# Fitting a helical minibinder to a bacterial phosphoesterase

The site on this bacterial phosphoesterase posed a problem of mixed chemistry. Aromatic and aliphatic side chains lay among histidines and charged groups, so a binder had to cover greasy surface without leaving polar atoms buried and unpaired. No binding was measured; every structure and outcome here is a computed prediction.

Target sequence: MKIGIISDTHDHLIKIKEAVDIFLLHKVDLVLHAGDFVAPFSLHPLNDSGISWFGVFGNNDGEKEGLLKFSSGRIKESPFFIEEEGKKIALTHIFQEVEADIIIFGHTHKPQIEEKDGKLLINPGEACGWLSNKSSVVIFDLASFKPQLIYF

Starting design: SEEEKERRKMNKELAVYIRTLAKRYKKAKDAGDRKGMARFAKMLAEIGEFVGFEKMNRDTLRLLKKHAEIMEKDLGPDGKDIRKLRKEVERNLQ

This is the structural model for those sequences.
Amino acid sequence: MKIGIISDTHDHLIKIKEAVDIFLLHKVDLVLHAGDFVAPFSLHPLNDSGISWFGVFGNNDGEKEGLLKFSSGRIKESPFFIEEEGKKIALTHIFQEVEADIIIFGHTHKPQIEEKDGKLLINPGEACGWLSNKSSVVIFDLASFKPQLIYF
Amino acid sequence: SEEEKERRKMNKELAVYIRTLAKRYKKAKDAGDRKGMARFAKMLAEIGEFVGFEKMNRDTLRLLKKHAEIMEKDLGPDGKDIRKLRKEVERNLQ
């Protein structure tokens, strides 16, 4: 199973579409979004992709009713837990120490992949590209347990 | 038809998005944040690449024109993308 990991899209439609195209190219099975969507309209690239997805609210996601409606309830409160292929995945916007094999987070706009205390920590960086002038996502191969950071 | 229902829904959602960008642009302008102004103008200018002007009704096109004209005036030479948007919108309004 391949998981596409994206965060901090901040309603930048063209960068979100580019990220979705990357996920389609890599045959991603599931997208996890670590928060800061901002505008409900910005969910269209994910919804139109045909890829299953979930997200969590970020600190800039004040339009919660619209985001819930446009996502069909796919955006949850942090932390959100998913189990796939015997691995427990935690999805949160702001990093939290929780019981999981993989902790996915965002907020800092800085990509980070590290192992700590038997857990894999993944921040895909910002998809919006506004702060760093570099958009990034992560493709995570769950079977091989290997993350790949992709800049675009 | 089902296609007509979907187009009306898209235009309603798009109008909300355009107005939200315009509000964020004005907030940046009032704060003297030129980088923020350029950012929101660029996002507005990119809408045609995402939705397609032929799918926009006349009210949506007029809303885009209104805000593109304001941003073009404010940004001057830095508003190349928003000037291009304004011209595309005018072409589709006839």

The 94-residue binder presented its first two helices to the target. From helix 1, M10, E13, L14 and Y17 gathered around target F41, while Y17 and R24 engaged target D11. From helix 2, R39, K42 and M43 met target W130, E46 reached target H12, and F50 lay beside target F41.

## Trial 1: E46K

E46K left the binder's predicted hold on the target far looser than at the start. The helix 2 glutamate had hydrogen-bonded to target H12 and rested against target I14, whereas the lysine variant could not be placed reliably. A positive charge may be unwelcome on a stretch of target that carries H12 and K17. The starting design was kept.

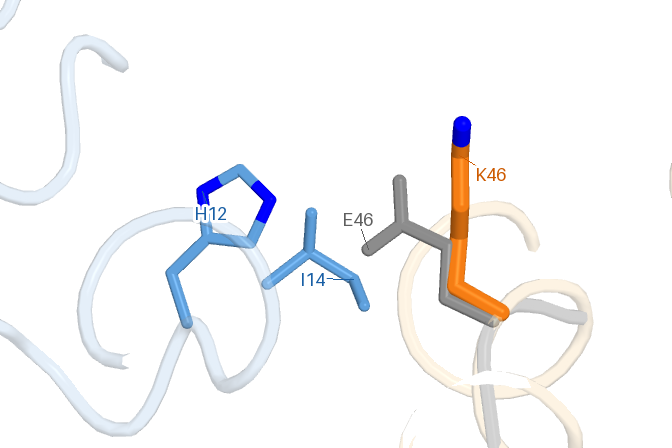
E46K overlaid on the earlier pose near target H12 and I14, with the old side chain gray, the new one orange and target residues blue. Only one of the repeated predictions is pictured each time, with dashes for its possible hydrogen bonds; only those that persist from model to model count as bonds in the text.

## Trial 2: L14Q, R24Q, R39K and F50Y

After L14Q, R24Q, R39K and F50Y, the modelled binder held on far more loosely, and all were discarded. Binder L14 and F50 had covered target F41, binder R24 had formed a salt bridge with target D11, and binder R39 had leaned on target W130. With changes across the whole face and no dependable pose, no single substitution could be blamed.

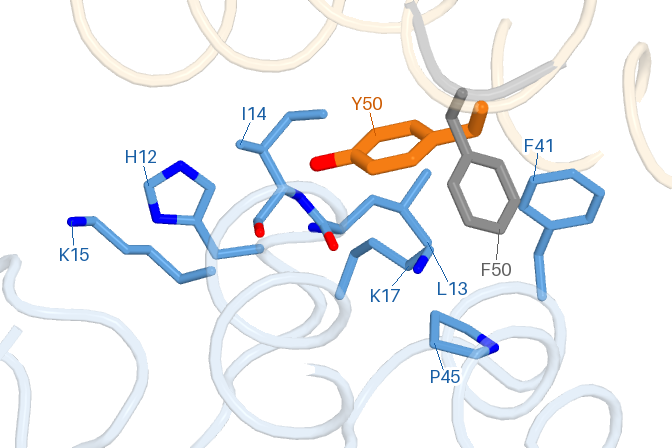
F50Y overlaid on the earlier pose, with target H12, L13, I14, K17, F41 and P45.

## Trial 3: F50L

The model suggested that F50L left affinity far lower than before. The helix 2 phenylalanine had nestled among target L13, F41, H44 and P45, and with leucine the binding mode became uncertain. Leucine is also hydrophobic, so the patch probably needed the reach and flat face of a ring. F50 stayed.

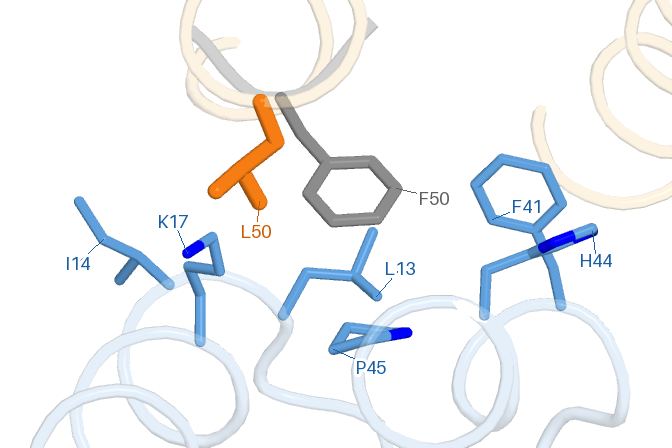
F50L with target L13, I14, K17, F41, H44 and P45.

## Trial 4: D81E

D81E left the predicted hold about as it was. This position, on binder helix 4, made no persistent contact with the target as either acid, and the charge was unchanged. The substitution was not retained.

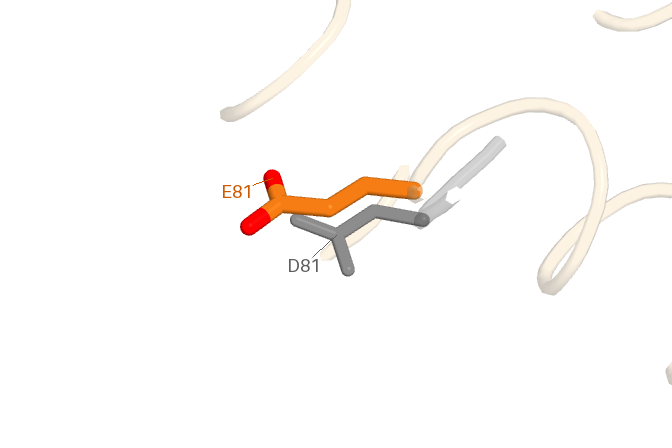
D81E, with no target residue close enough to be drawn.

## Trial 5: E13L, E46D, F50Y and V51I

With E13L, E46D, F50Y and V51I, the binder was predicted to hold on more tightly, and this became the best design so far. Binder L13 kept the glutamate's contacts with target F41 and F70, plausibly a better match for those rings, but gave up its hydrogen bond to target H44. Binder Y50 now bonded to that histidine and also reached target K17. Binder D46 stayed against target I14 without the bond to H12, and binder I51 only grazed target F41.

Elsewhere, binder T20 met target A39, binder F40 met target W130, and binder R24 bonded to the backbone of target H10, while binder M10 left target F41. The gain could be credited only to the set.

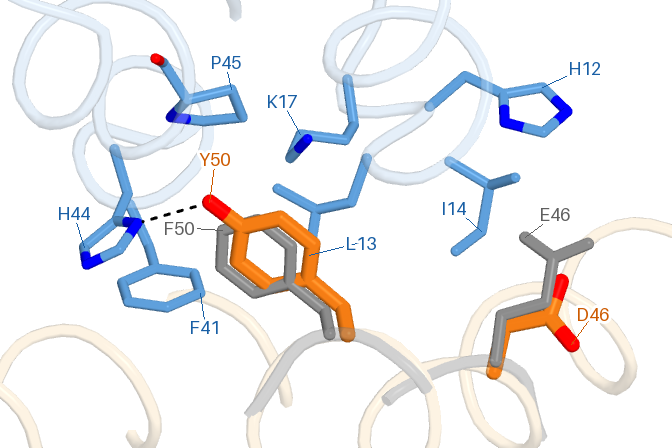
F50Y and E46D with target H12, L13, I14, K17, F41, H44 and P45.

## Trial 6: K9R and L13M

The model put affinity lower after K9R and L13M. On helix 1, K9 had touched target F70, but arginine found no steady partner. Binder M13 kept target F70 and lost F41, and the contacts just gained by binder T20, R24 and F40 disappeared. Either substitution might have shifted the binder's seating, and neither was kept.

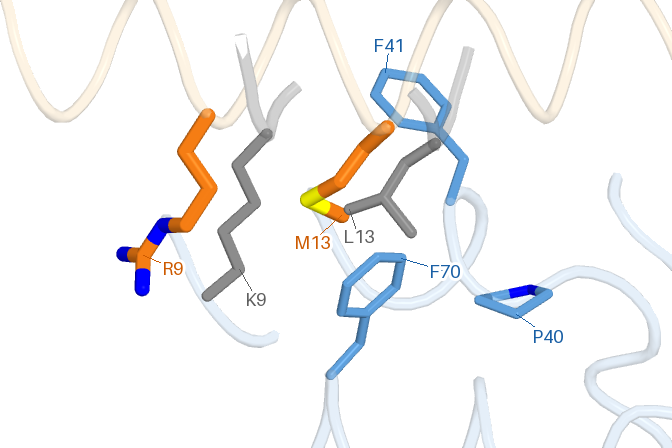
L13M and K9R with target P40, F41 and F70.

## Trial 7: R24E

R24E loosened the predicted hold greatly and was dropped. The helix 1 arginine had paired with target D11, bonded to the backbone of target H10 and touched target W130. The glutamate variant had no trustworthy pose, presumably because it replaced a salt bridge with two acids facing each other.

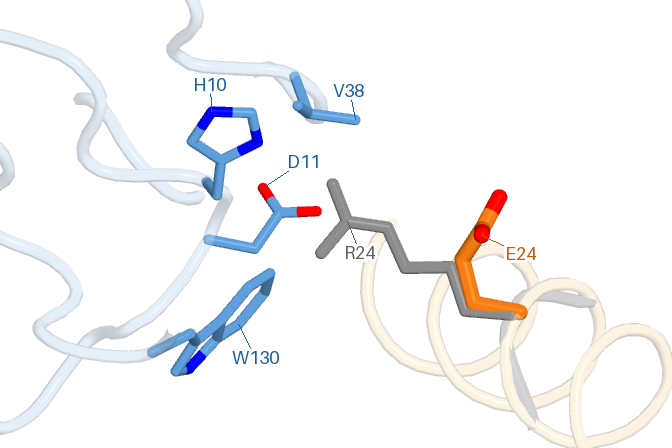
R24E overlaid on the earlier pose, with target H10, D11, V38 and W130.

## Trial 8: Y50F and I51V

After the reversions Y50F and I51V, the modelled binder held on more tightly than the best design so far, and both were carried forward. Binder F50 gave up the hydrogen bond to target H44 but kept the surrounding contacts and added target I14. Binder V51, in the loop after helix 2, settled back against target F41, and binder V16 met target E63.

Close nonpolar fit may have been worth more than the hydroxyl, although the reversions were not separated. The design now differed from the start only by E13L and E46D, so that pair carried the gain.

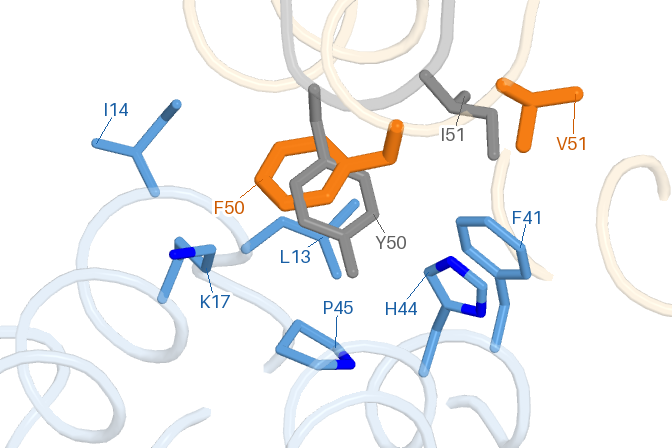
Y50F and I51V with target L13, I14, K17, F41, H44 and P45.

## Trial 9: L13D, E49L, F50L and V51N

The model suggested that L13D, E49L, F50L and V51N left affinity far lower, and the set was rejected. Binder L13, F50 and V51 had all covered target F41, while binder E49 had only brushed target I14. No credible pose emerged. Polar groups beside that ring were probably costly, but F50L alone had been very damaging in trial 3.

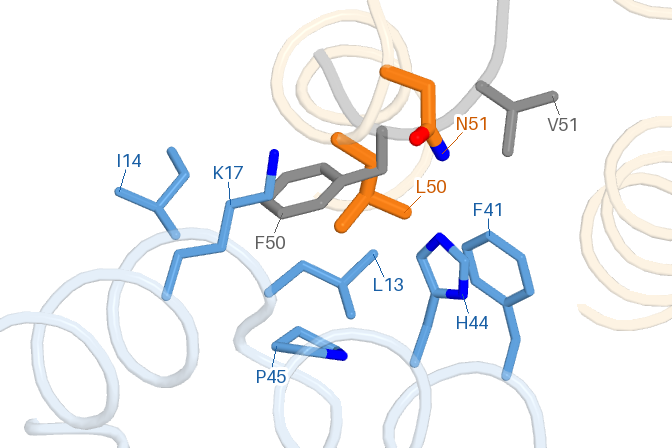
F50L and V51N with target L13, I14, K17, F41, H44 and P45.

## Trial 10: R39I and F50Y

R39I and F50Y made the predicted hold far looser, with the pose unresolved, and neither was kept. Binder R39 had lain against target W130, and binder F50 had filled the patch beside target F41. Tyrosine had been accommodated in trial 5, which cast suspicion on losing the arginine, whose flat, charged tip suits a tryptophan ring. However, the tyrosine now had a different neighbor at binder position 51, so this remained an inference.

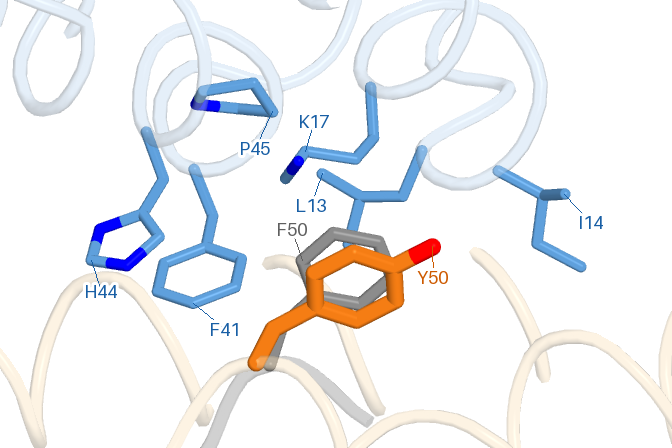
F50Y with target L13, I14, K17, F41, H44 and P45.

## Trial 11: M10W

After M10W, the binder was expected to hold on far more loosely. The helix 1 methionine had no steady target contact in the best design so far, whereas tryptophan reached target F41. The contacts therefore did not explain the loss, though the bulky indole may have crowded its neighbors. M10 stayed.

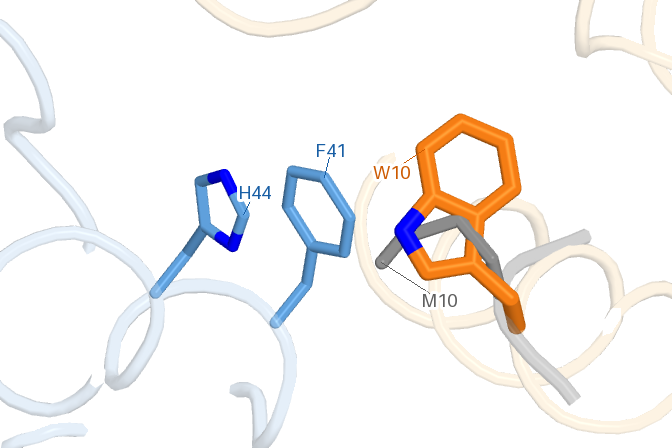
M10W with target F41 and H44.

## Trial 12: L44F

The model placed affinity far lower with L44F, which was discarded. Neither side chain at this helix 2 position made lasting contact with the target, yet binder F50 lost its contact with target P45. The larger residue may have disturbed the binder's own packing, and through it the binding face.

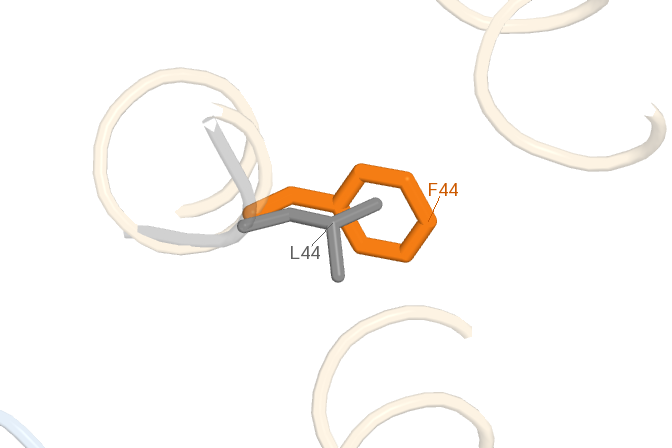
L44F, with no target residue near enough to be shown.

## Trial 13: L14Y

L14Y tightened the predicted hold and gave a new best design so far. Like the leucine, this helix 1 tyrosine lay against target F41, perhaps offering it a broader, aromatic surface. Binder M10 gained target F70, while binder L13 lost target F41 and binder R24 lost target V38. The benefit belonged to this substitution, although the mixed contact changes left its mechanism uncertain.

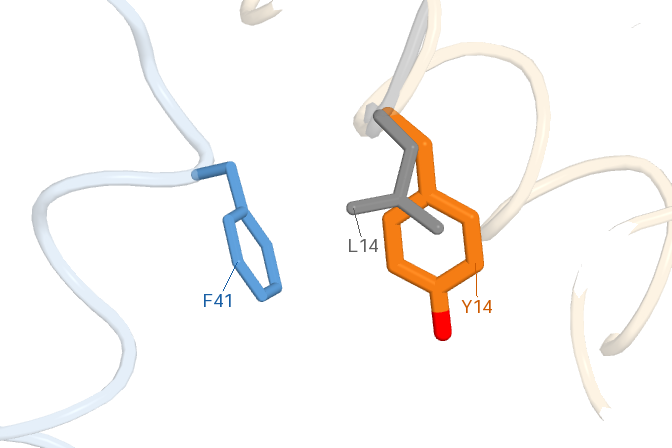
L14Y with target F41.

## Trial 14: L21D, K35M, R39A and F50V

With L21D, K35M, R39A and F50V, the modelled binder held on far more loosely and lacked a reliable pose, so none was kept. Binder L21 and K35 had only skimmed target D11 and N133, respectively. The set put an acid near target D11, removed the arginine from target W130 and shrank binder F50, any of which could have contributed.

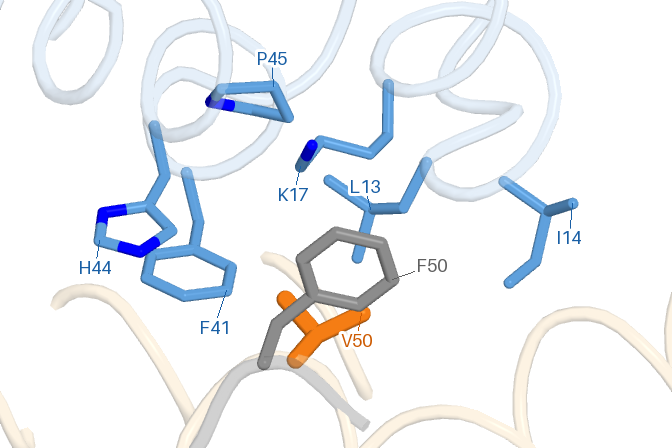
F50V overlaid on the earlier pose, with target L13, I14, K17, F41, H44 and P45.

## Trial 15: R24Q

The model suggested that R24Q left affinity far lower than before. Binder R24 had touched target H10 and paired with target D11, and the glutamine variant could not be placed with confidence. Since a neutral amide fared badly, as glutamate had, the salt bridge itself probably mattered, beyond any avoidance of repulsion. R24 stayed.

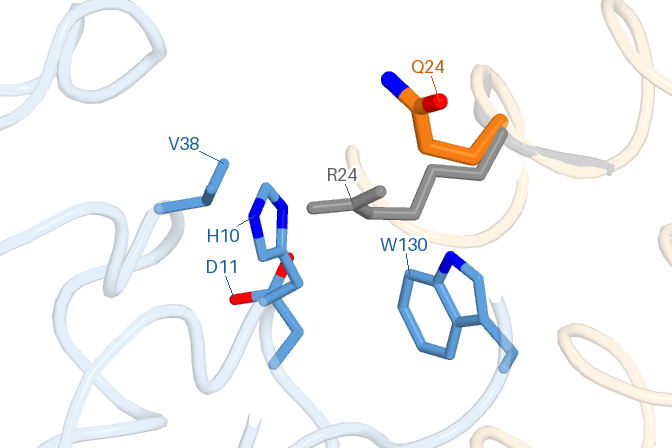
R24Q overlaid on the earlier pose, with target H10, D11, V38 and W130.

## Trial 16: Y17R, R24L, R39I and V51A

Y17R, R24L, R39I and V51A left the predicted hold far looser, with no convincing pose, and were rejected. Binder Y17 had bonded to the backbone of target D11 while touching target L13, A39 and F41. The other substitutions removed the salt bridge and altered side chains facing target W130 and F41. Losing binder R24 might have sufficed, so this trial said little about Y17 itself.

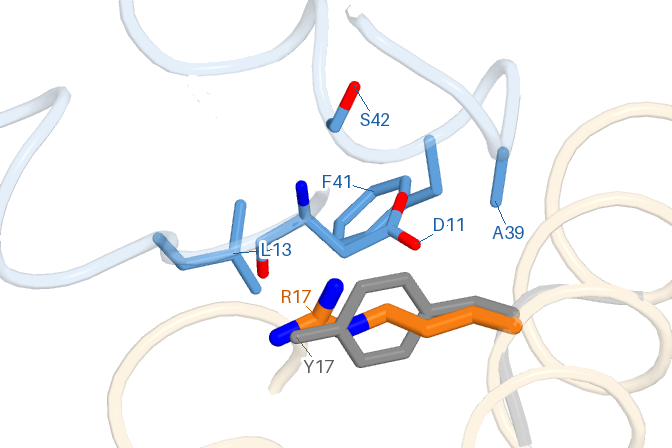
Y17R overlaid on the earlier pose, with target D11, L13, A39, F41 and S42.

## What this target wants from a binder

The best design overall came from trial 13 and carried E13L, L14Y and E46D. Its predicted binding was far better than that of the start, and its interface was modelled with confidence.

Final design: SEEEKERRKMNKLYAVYIRTLAKRYKKAKDAGDRKGMARFAKMLADIGEFVGFEKMNRDTLRLLKKHAEIMEKDLGPDGKDIRKLRKEVERNLQ

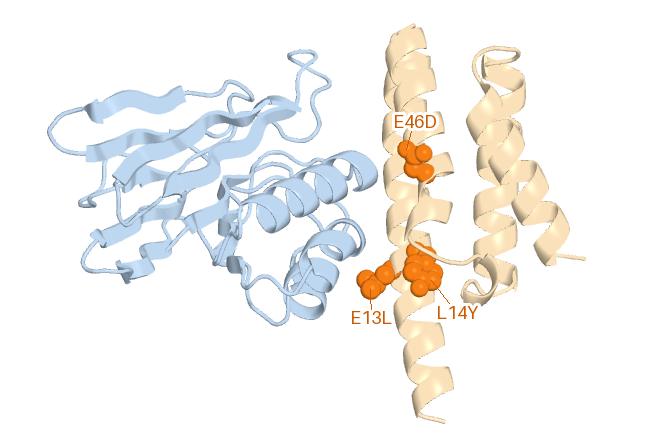
The final complex, with the target pale blue, the binder pale orange and side chains that differ from the start as orange spheres.

The predictions favored a hydrophobic, largely aromatic collar around target F41, built from binder M10, Y14, Y17, F50 and V51, with binder L13 against target P40 and F70. Binder position 50 appeared to need a ring, with phenylalanine the safer choice. The clearest polar requirement was binder R24 opposite target D11. An acid at binder position 46 was also favored, although its hydrogen bond to target H12 seemed dispensable. Binder R39, F40 and M43 covered target W130, but their individual importance, like that of Y17, was never isolated.

The predictions argued against neutralizing or reversing the charge at binder position 24, placing lysine at 46, shrinking the ring at 50, or putting bulky aromatics at 10 and 44.